# Nanobody variants against an Aeromonas homolog of phage protein VPDG_00122

A tryptophan on a β-strand stands out at this binding site, where all three complementarity-determining regions (CDRs) of a nanobody meet it. It belongs to the target, an Aeromonas homolog of phage protein VPDG_00122. However plausible they look, the structures and binding effects described here are predictions, not measurements.

Target sequence: MAIPQVTYDLVIYRGDSKRIQMKFVNIDDQTGAEAPVDFTNLEVVLQARYQPDDLTPVFTLPWTLIGSAKNGIGYFTLNKTLSETLAAPYGTEKRASGVYDIQFWSKTDPEAAFSPVKGNWRVELDVTRKK

Starting nanobody: EVQLVESGGGVVQPGGSLRLSCAASGFAIRDPISYWYRQAAGIERELIAAIYKGGSTLYVDSVKGRFTISRDNSENTMYLQMNSLRAEDTGLYYCATKDLFLGYRQYTYWGQGTLVTVSS

Predicted structure:
């Protein structure tokens, strides 16, 4: 069974707090059967960068489980302070944007990791149109 | 540039303690996964402890209960507290960091090592 890698883009609205809830499943390559990922022995983070080769993430979000670690369900929280820090200054043409992934790091083989989700992130400044 | 610098090694009697430090520069120590490895003479380098990005820790059985990995993000330094040292703990101790982005490993950095000798 394997966890597929998918591409999803993340839109961050300046001044908002929100939870990004996700469910992860293993898929059997031959049957297509799905089973929830067991997070018991996984450390999970979301990390974002301006550019892929940046050593320093611009932000990191921890994973919070919903219910049992065996249910495959949890969320990341993108708080208001962070979304306000990322917004482009008023009166500029640039919006903050970059790339991110969600990373699973094995606690049984600490050198093993993979990224089931990757994509772009960007800050939307829709509240700035009157400014 | 990226650098990891270990310190705190030395000679200690069995049952003693040492605290190793791994000072990071060029990146924040909280951002990657961080590890301690050791290498005894004639043996391949072995993982002994890890601290994950979210702060979870892992230890191999031979050091569990005696060693504690930690980090201080304000000092940009990772530590290994080693208690109840034994002769078989003698070796060269390395810190290392590894990071992953977009499904592939992008960064692996190693320190130079610090020598720990446990002898009477």
């Amino acid at each position: 069974m394997a966890i597929p890698q998918v591409t999803y883009d993340l839109v961050i609205y300046r001044g908002d707090s929100k939870r990004i809830q996700m469910k992860f499943v293993n898929i059997d390559d031959q049957t297509g059967a799905e089973a929830p990922v067991d997070f018991t022995n996984l450390e999970v983070v979301l990390q974002a960068r301006y550019q892929p080769d940046d050593l320093t993430p611009v932000f990191t979000l921890p994973w919070t489980l919903i219910g049992s670690a065996k249910n495959g369900i949890g969320y990341f929280t993108l708080n208001k302070t962070l979304s306000e820090t990322l917004a482009a200054p008023y009166g500029t043409e640039k919006r903050a944007s970059g790339v991110y992934d969600i990373q699973f790091w094995s606690k049984t083989d600490p050198e093993a990791a993979f990224s089931p989700v990757k994509g772009n992130w960007r800050v939307e400044l829709d509240v700035t149109r009157k400014k | 540039e990226v650098q990891l610098v270990e310190s705190g090694g030395g000679v200690v009697q069995p049952g003693g303690s040492l605290r190793l430090s791994c000072a990071a520069s060029g990146f924040a120590i909280r951002d990657p996964i961080s590890y301690w490895y050791r290498q005894a003479a004639g043996i391949e380098r072995e993982l002994i402890a890890a601290i994950y990005k979210g702060g979870s820790t892992l230890y191999v059985d031979s050091v569990k209960g005696r060693f504690t990995i930690s980090r201080d993000n304000s000092e940009n330094t990772m530590y290994l507290q080693m208690n109840s040292l034994r002769a078989e703990d003698t070796g060269l101790y390395y810190c290392a960091t590894k990071d992953l982005f977009l499904g592939y490993r992008q960064y692996t950095y190693w320190g130079q090592g610090t020598l720990v000798t446990v002898s009477s």

Residues are numbered sequentially along each chain, making that tryptophan Trp105. Each mutant is compared with the working design, the highest-ranked version so far.

## Asp99Leu

Can leucine stand in for this CDR3 aspartate? The mutant ranks far lower. Asp99 forms a salt bridge with the target's Arg49, which leucine cannot do. No reliable binding arrangement emerges, suggesting that the charge pair helps anchor the loop.

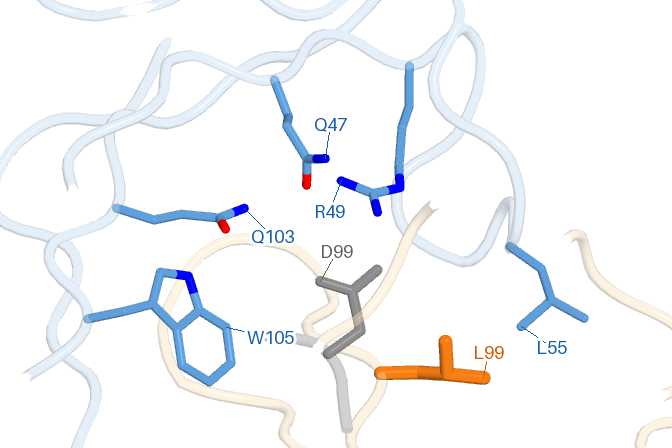
Asp99Leu near target Arg49, with the old side chain gray, the new one orange and target residues blue. Dashes in these pictures mark polar contacts in a single prediction; only those that persist from model to model count as bonds in the text.

## Leu102Arg

What does arginine do further along CDR3? It is predicted to be strongly deleterious. Leu102 rests against target Pro52, and its backbone hydrogen-bonds to target Asp101. The mutant cannot be placed with confidence, so a poor fit for the long, charged side chain is only an inference.

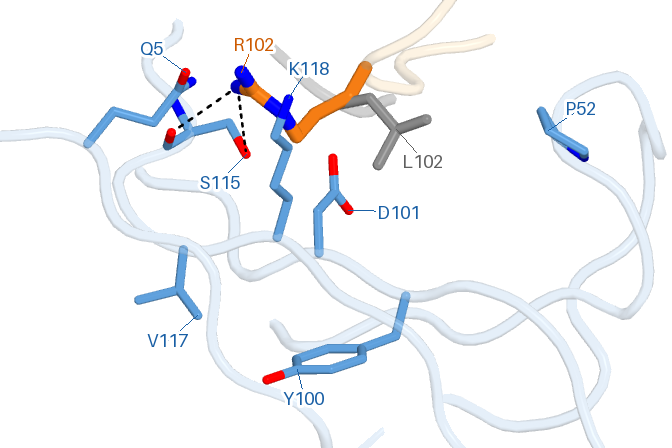
Leu102Arg with target Pro52, Tyr100 and Asp101.

## Leu102Ile

How does leucine's isomer fare? It scores below the working design. Isoleucine touches target Val99, Tyr100 and Asp101, but gives up the Pro52 contact and the backbone hydrogen bond. Branching nearer the backbone may shift the loop, whose Tyr104 now meets target Gln5 and Ser115.

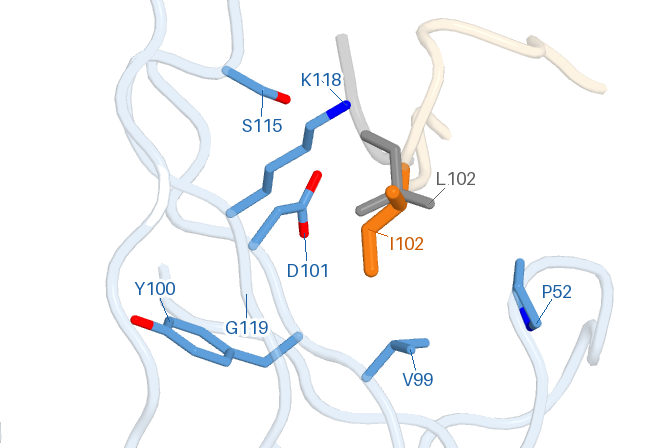
Leu102Ile among target Pro52, Val99, Tyr100 and Asp101.

## Phe101Asp

Can an acid take the place of this CDR3 ring? The calculation strongly disfavors it. Phe101 lies against target Arg49, Pro52, Val99, Tyr100 and Asp101, whereas the mutant has no dependable placement. Aspartate probably sacrifices that broad packing and may also repel the target's Asp101.

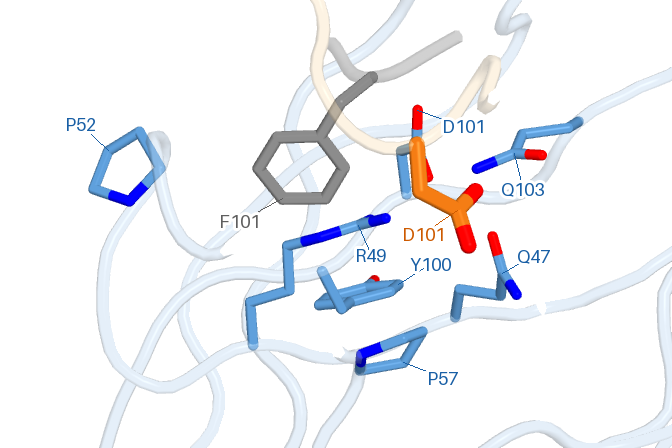
Phe101Asp laid onto the earlier design's pose, near target Arg49, Pro52 and Asp101.

## Gly54Leu

What happens when this CDR2 glycine gains a side chain? The mutant ranks far higher and becomes the working design. Leucine retains the backbone hydrogen bond to target Glu43 and adds packing against Glu43, Val45 and Pro62. Covering this largely nonpolar patch apparently outweighs a lost backbone bond from binder Asp31 to target Gln47.

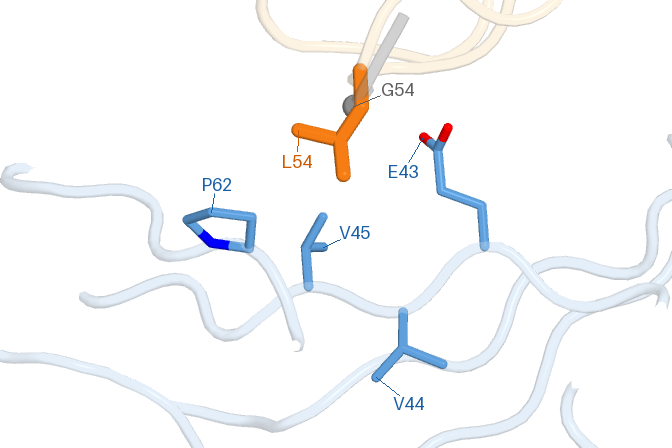
Gly54Leu beside target Glu43, Val45 and Pro62.

## Lys53Leu

Does leucine suit the neighboring position? This replacement is predicted to be deleterious. Lys53 hydrogen-bonds to target Gln47 and Gln103 while leaning on Trp105. Leucine preserves the tryptophan contact and the backbone bond to target Glu43, so the likely cost is the missing amino group that engaged both glutamines.

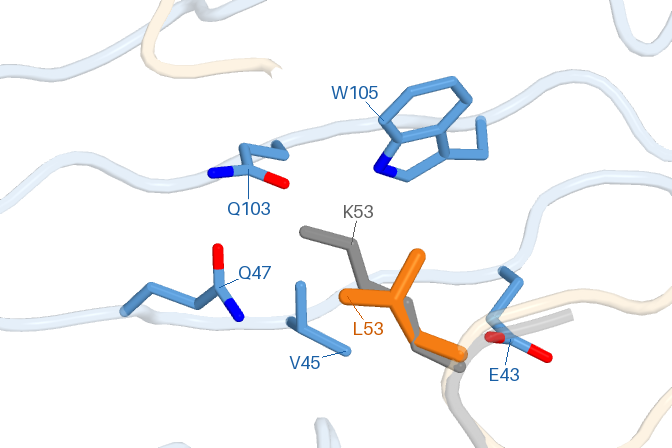
Lys53Leu with target Gln47, Gln103 and Trp105.

## Lys53Pro

What about proline here? It scores far below the working design. The lysine's hydrogen bonds and packing disappear, leaving only a glancing contact with target Glu43. Proline lacks both a polar tip and a backbone NH, which may explain the breadth of the loss.

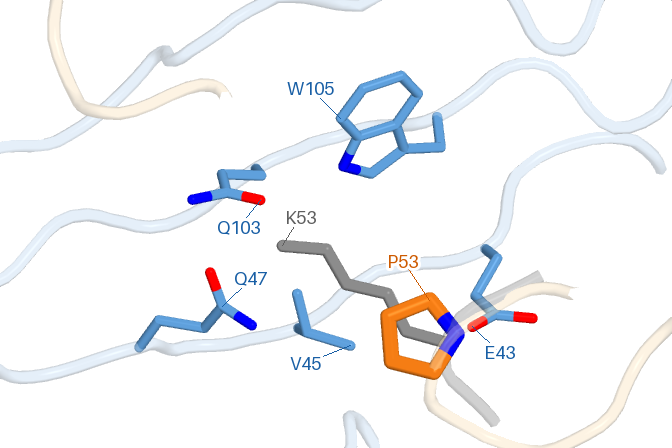
Lys53Pro near target Glu43, Gln47 and Trp105.

## Ala50Ile

Is more bulk useful at this CDR2 alanine? The mutant ranks lower. Alanine only grazes target Pro110, and isoleucine packs against it. However, binder Tyr35 and Tyr52 lose their own contacts with that proline, including Tyr35's hydrogen bond, so the larger residue seems to displace its neighbors.

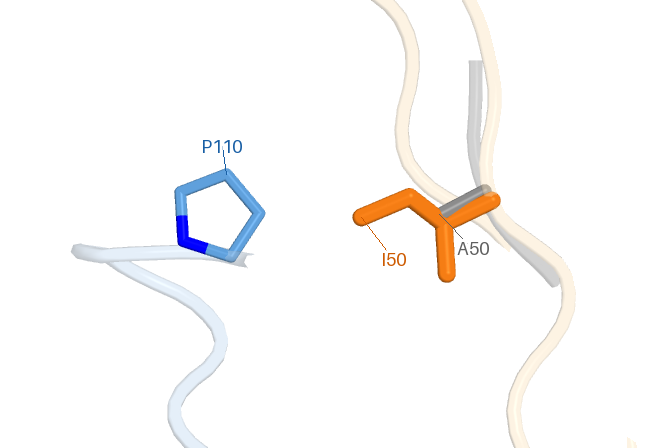
Ala50Ile next to target Pro110.

## Asp31Met

How does methionine compare with aspartate in CDR1? It is disfavored by the calculation. Both touch target Pro57, so the direct contacts explain little. The binder's Arg105 now approaches the target's Arg49, and repulsion between them may contribute.

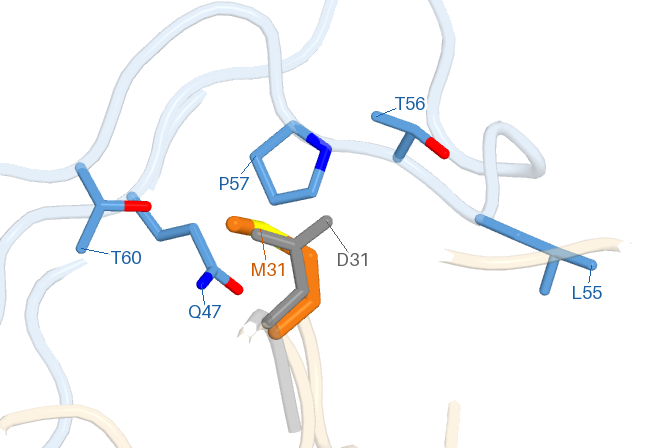
Asp31Met with target Gln47, Leu55 and Pro57.

## Leu58Tyr

What does an aromatic ring bring to the end of CDR2? The mutant scores above the working design and is carried forward. Leucine contacts target Lys107 and Pro110, while tyrosine contacts Thr108 and Pro110. The flat ring may fit this target loop better, and binder Tyr37 also gains packing against target Glu111.

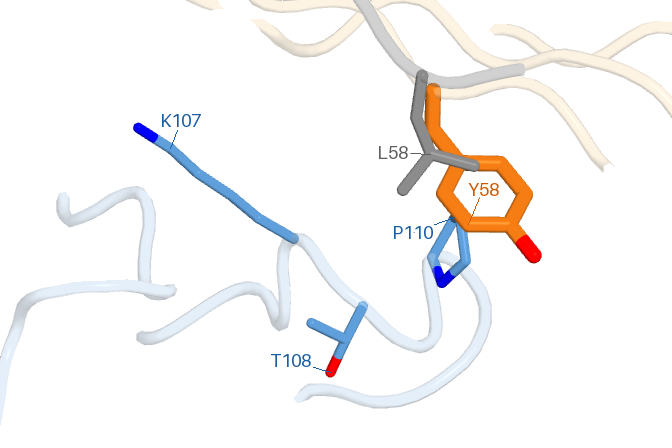
Leu58Tyr alongside target Lys107, Thr108 and Pro110.

## Asp31Arg

What follows from reversing the charge at position 31? The mutant ranks lower. Arginine keeps the contact with target Pro57, adds Arg49 and Leu55, and hydrogen-bonds to the Asp54 backbone. It also puts a positive charge beside Arg49, and some CDR3 contacts are lost. These costs plausibly exceed the gains.

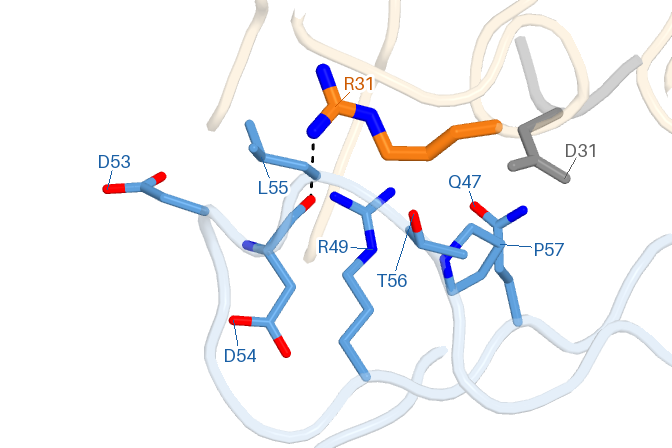
Asp31Arg among target Arg49, Asp54, Leu55 and Pro57.

## Ile33Pro

Does proline suit this CDR1 position? It is predicted to be beneficial and joins the working design. Both residues sit against target Trp105, but the backbones of binder Gly55 and Ser56 now hydrogen-bond to target Glu43. Proline may settle the neighboring CDR2 loop enough to offset lost hydrogen bonds from binder Tyr35 and Tyr37, and the approach of binder Lys53 to target Arg49.

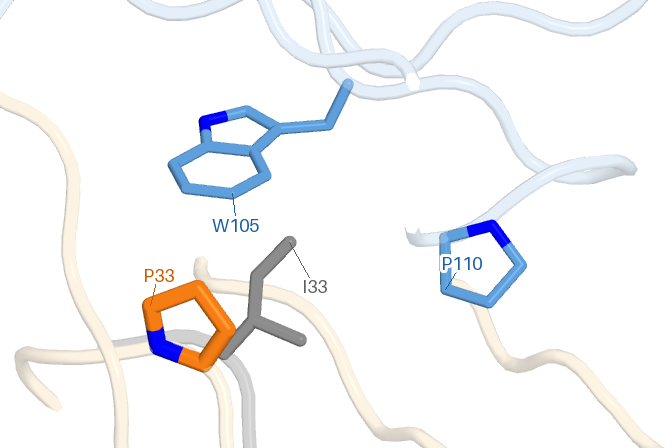
Ile33Pro with target Trp105 and Pro110.

## Leu102Lys

Can flexible lysine serve at position 102? The calculation disfavors it. The backbone bond to target Asp101 survives, but packing against Pro52 and Asp101 does not. Isoleucine also loses Pro52, which suggests that leucine's shape is well suited to reaching it.

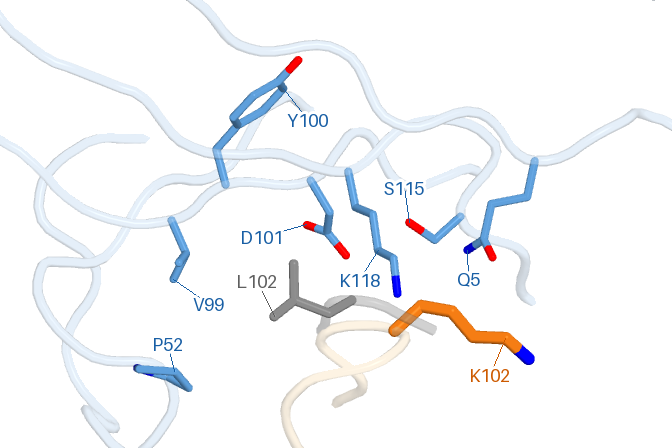
Leu102Lys near target Pro52, Asp101 and Lys118.

## Tyr58Phe

Does the hydroxyl of Tyr58 matter? Removing it is predicted to be about neutral, and the working design keeps tyrosine. Phenylalanine makes the same contacts with target Thr108 and Pro110, pointing to the ring as the useful part.

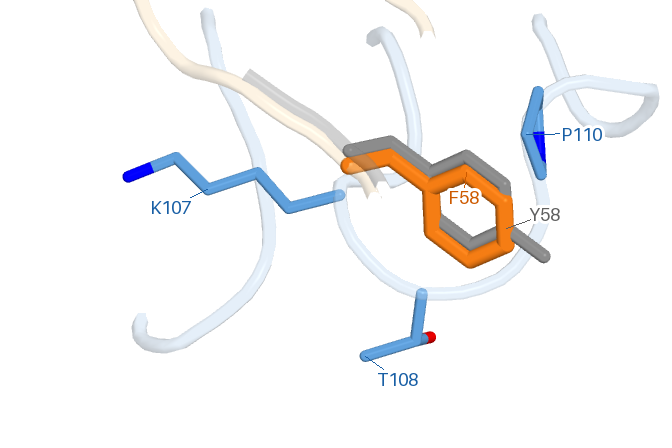
Tyr58Phe beside target Thr108 and Pro110.

## Phe101Tyr

What if Phe101 gains a hydroxyl? The mutant scores below the working design. Phenylalanine here contacts target Gln47, Arg49, Pro52, Val99, Tyr100 and Asp101, of which tyrosine retains only Arg49. The site may be too snug for an added polar group.

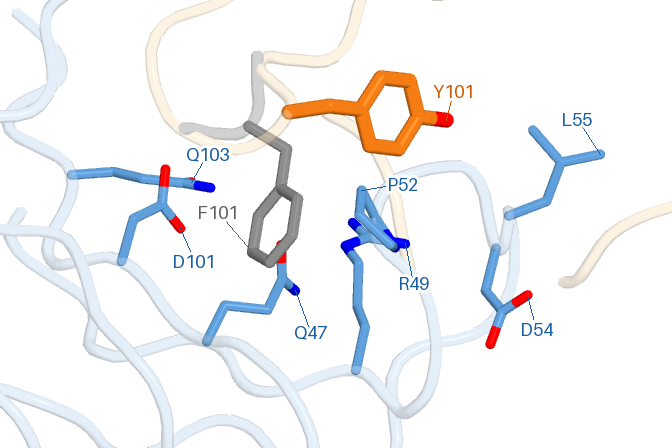
Phe101Tyr among target Gln47, Arg49, Pro52 and Asp101.

## Leu54Val

Is a smaller hydrophobic residue enough at position 54? Valine ranks lower. It touches the same target residues, Glu43, Val45 and Pro62, and keeps the backbone bond, so these contacts do not explain the difference. Leucine's longer reach may cover the patch more fully.

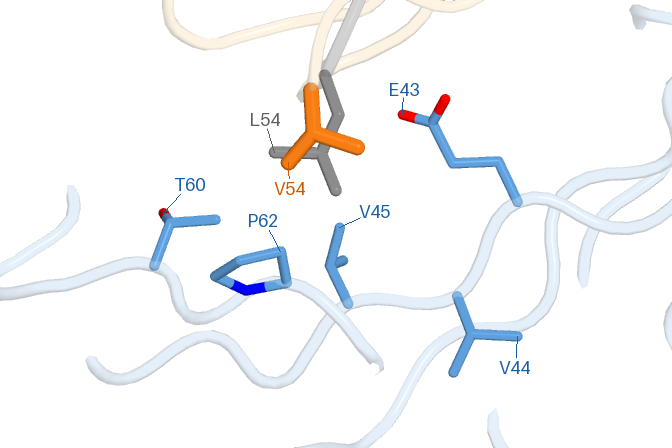
Leu54Val with target Glu43, Val45 and Pro62.

## Lys53Leu alongside Pro33 and Tyr58

Does this replacement behave differently in the updated working design? It is now predicted to be strongly deleterious. Leucine maintains packing against target Val45 and Trp105 but again forfeits the bonds to Gln47 and Gln103. Binder Gly55 and Ser56 also lose their backbone bonds to target Glu43, possibly accounting for the larger penalty.

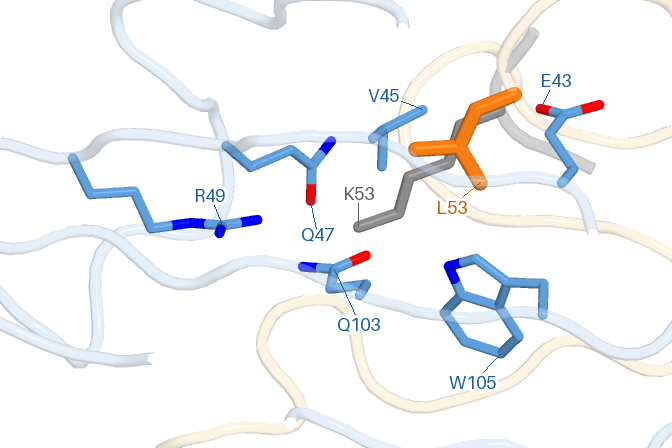
Lys53Leu near target Val45, Gln47, Gln103 and Trp105.

## Lys53Gly

What if position 53 has no side chain? The mutant ranks far lower. Of the lysine's contacts, only the backbone bond to target Glu43 remains. Removing a positive charge near target Arg49 apparently cannot repay the lost packing and hydrogen bonds.

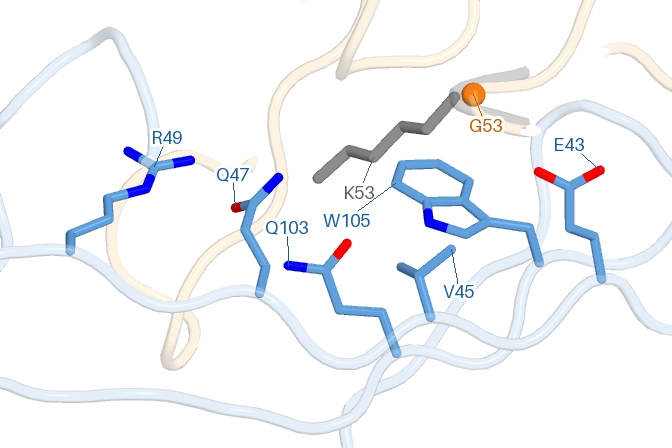
Lys53Gly with target Glu43, Gln47, Arg49 and Gln103.

## The design with Ile33Pro, Gly54Leu and Leu58Tyr

The best design overall carries these three replacements and ranks far higher than the start, with a confidently predicted interface.

Final nanobody: EVQLVESGGGVVQPGGSLRLSCAASGFAIRDPPSYWYRQAAGIERELIAAIYKLGSTYYVDSVKGRFTISRDNSENTMYLQMNSLRAEDTGLYYCATKDLFLGYRQYTYWGQGTLVTVSS

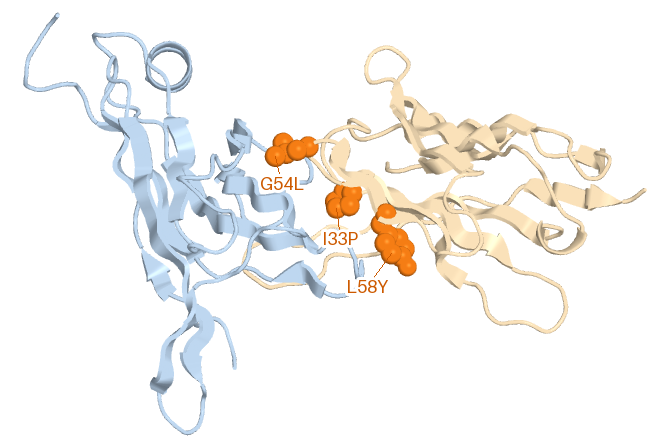
The whole final complex, with the target pale blue, the binder pale orange and the side chains changed by Ile33Pro, Gly54Leu and Leu58Tyr as orange spheres.

## What this target wants from a binder

In CDR2, the predictions favor lysine at 53, with its carbon chain against target Trp105 and its tip bonded to Gln47 and Gln103. They favor leucine at 54 to cover target Val45 and Pro62, and an aromatic ring at 58 against target Pro110. In CDR1, proline is preferred at 33 and aspartate at 31.

In CDR3, the favored residues are aspartate at 99 to pair with target Arg49, phenylalanine at 101 for broad packing, and leucine at 102 to reach target Pro52.

The predictions argue against added bulk at binder position 50, positive charge at 31 or 102, polar groups at 101, and loss of the lysine at 53. A new contact seems worthwhile only when it outweighs what the neighboring residues give up.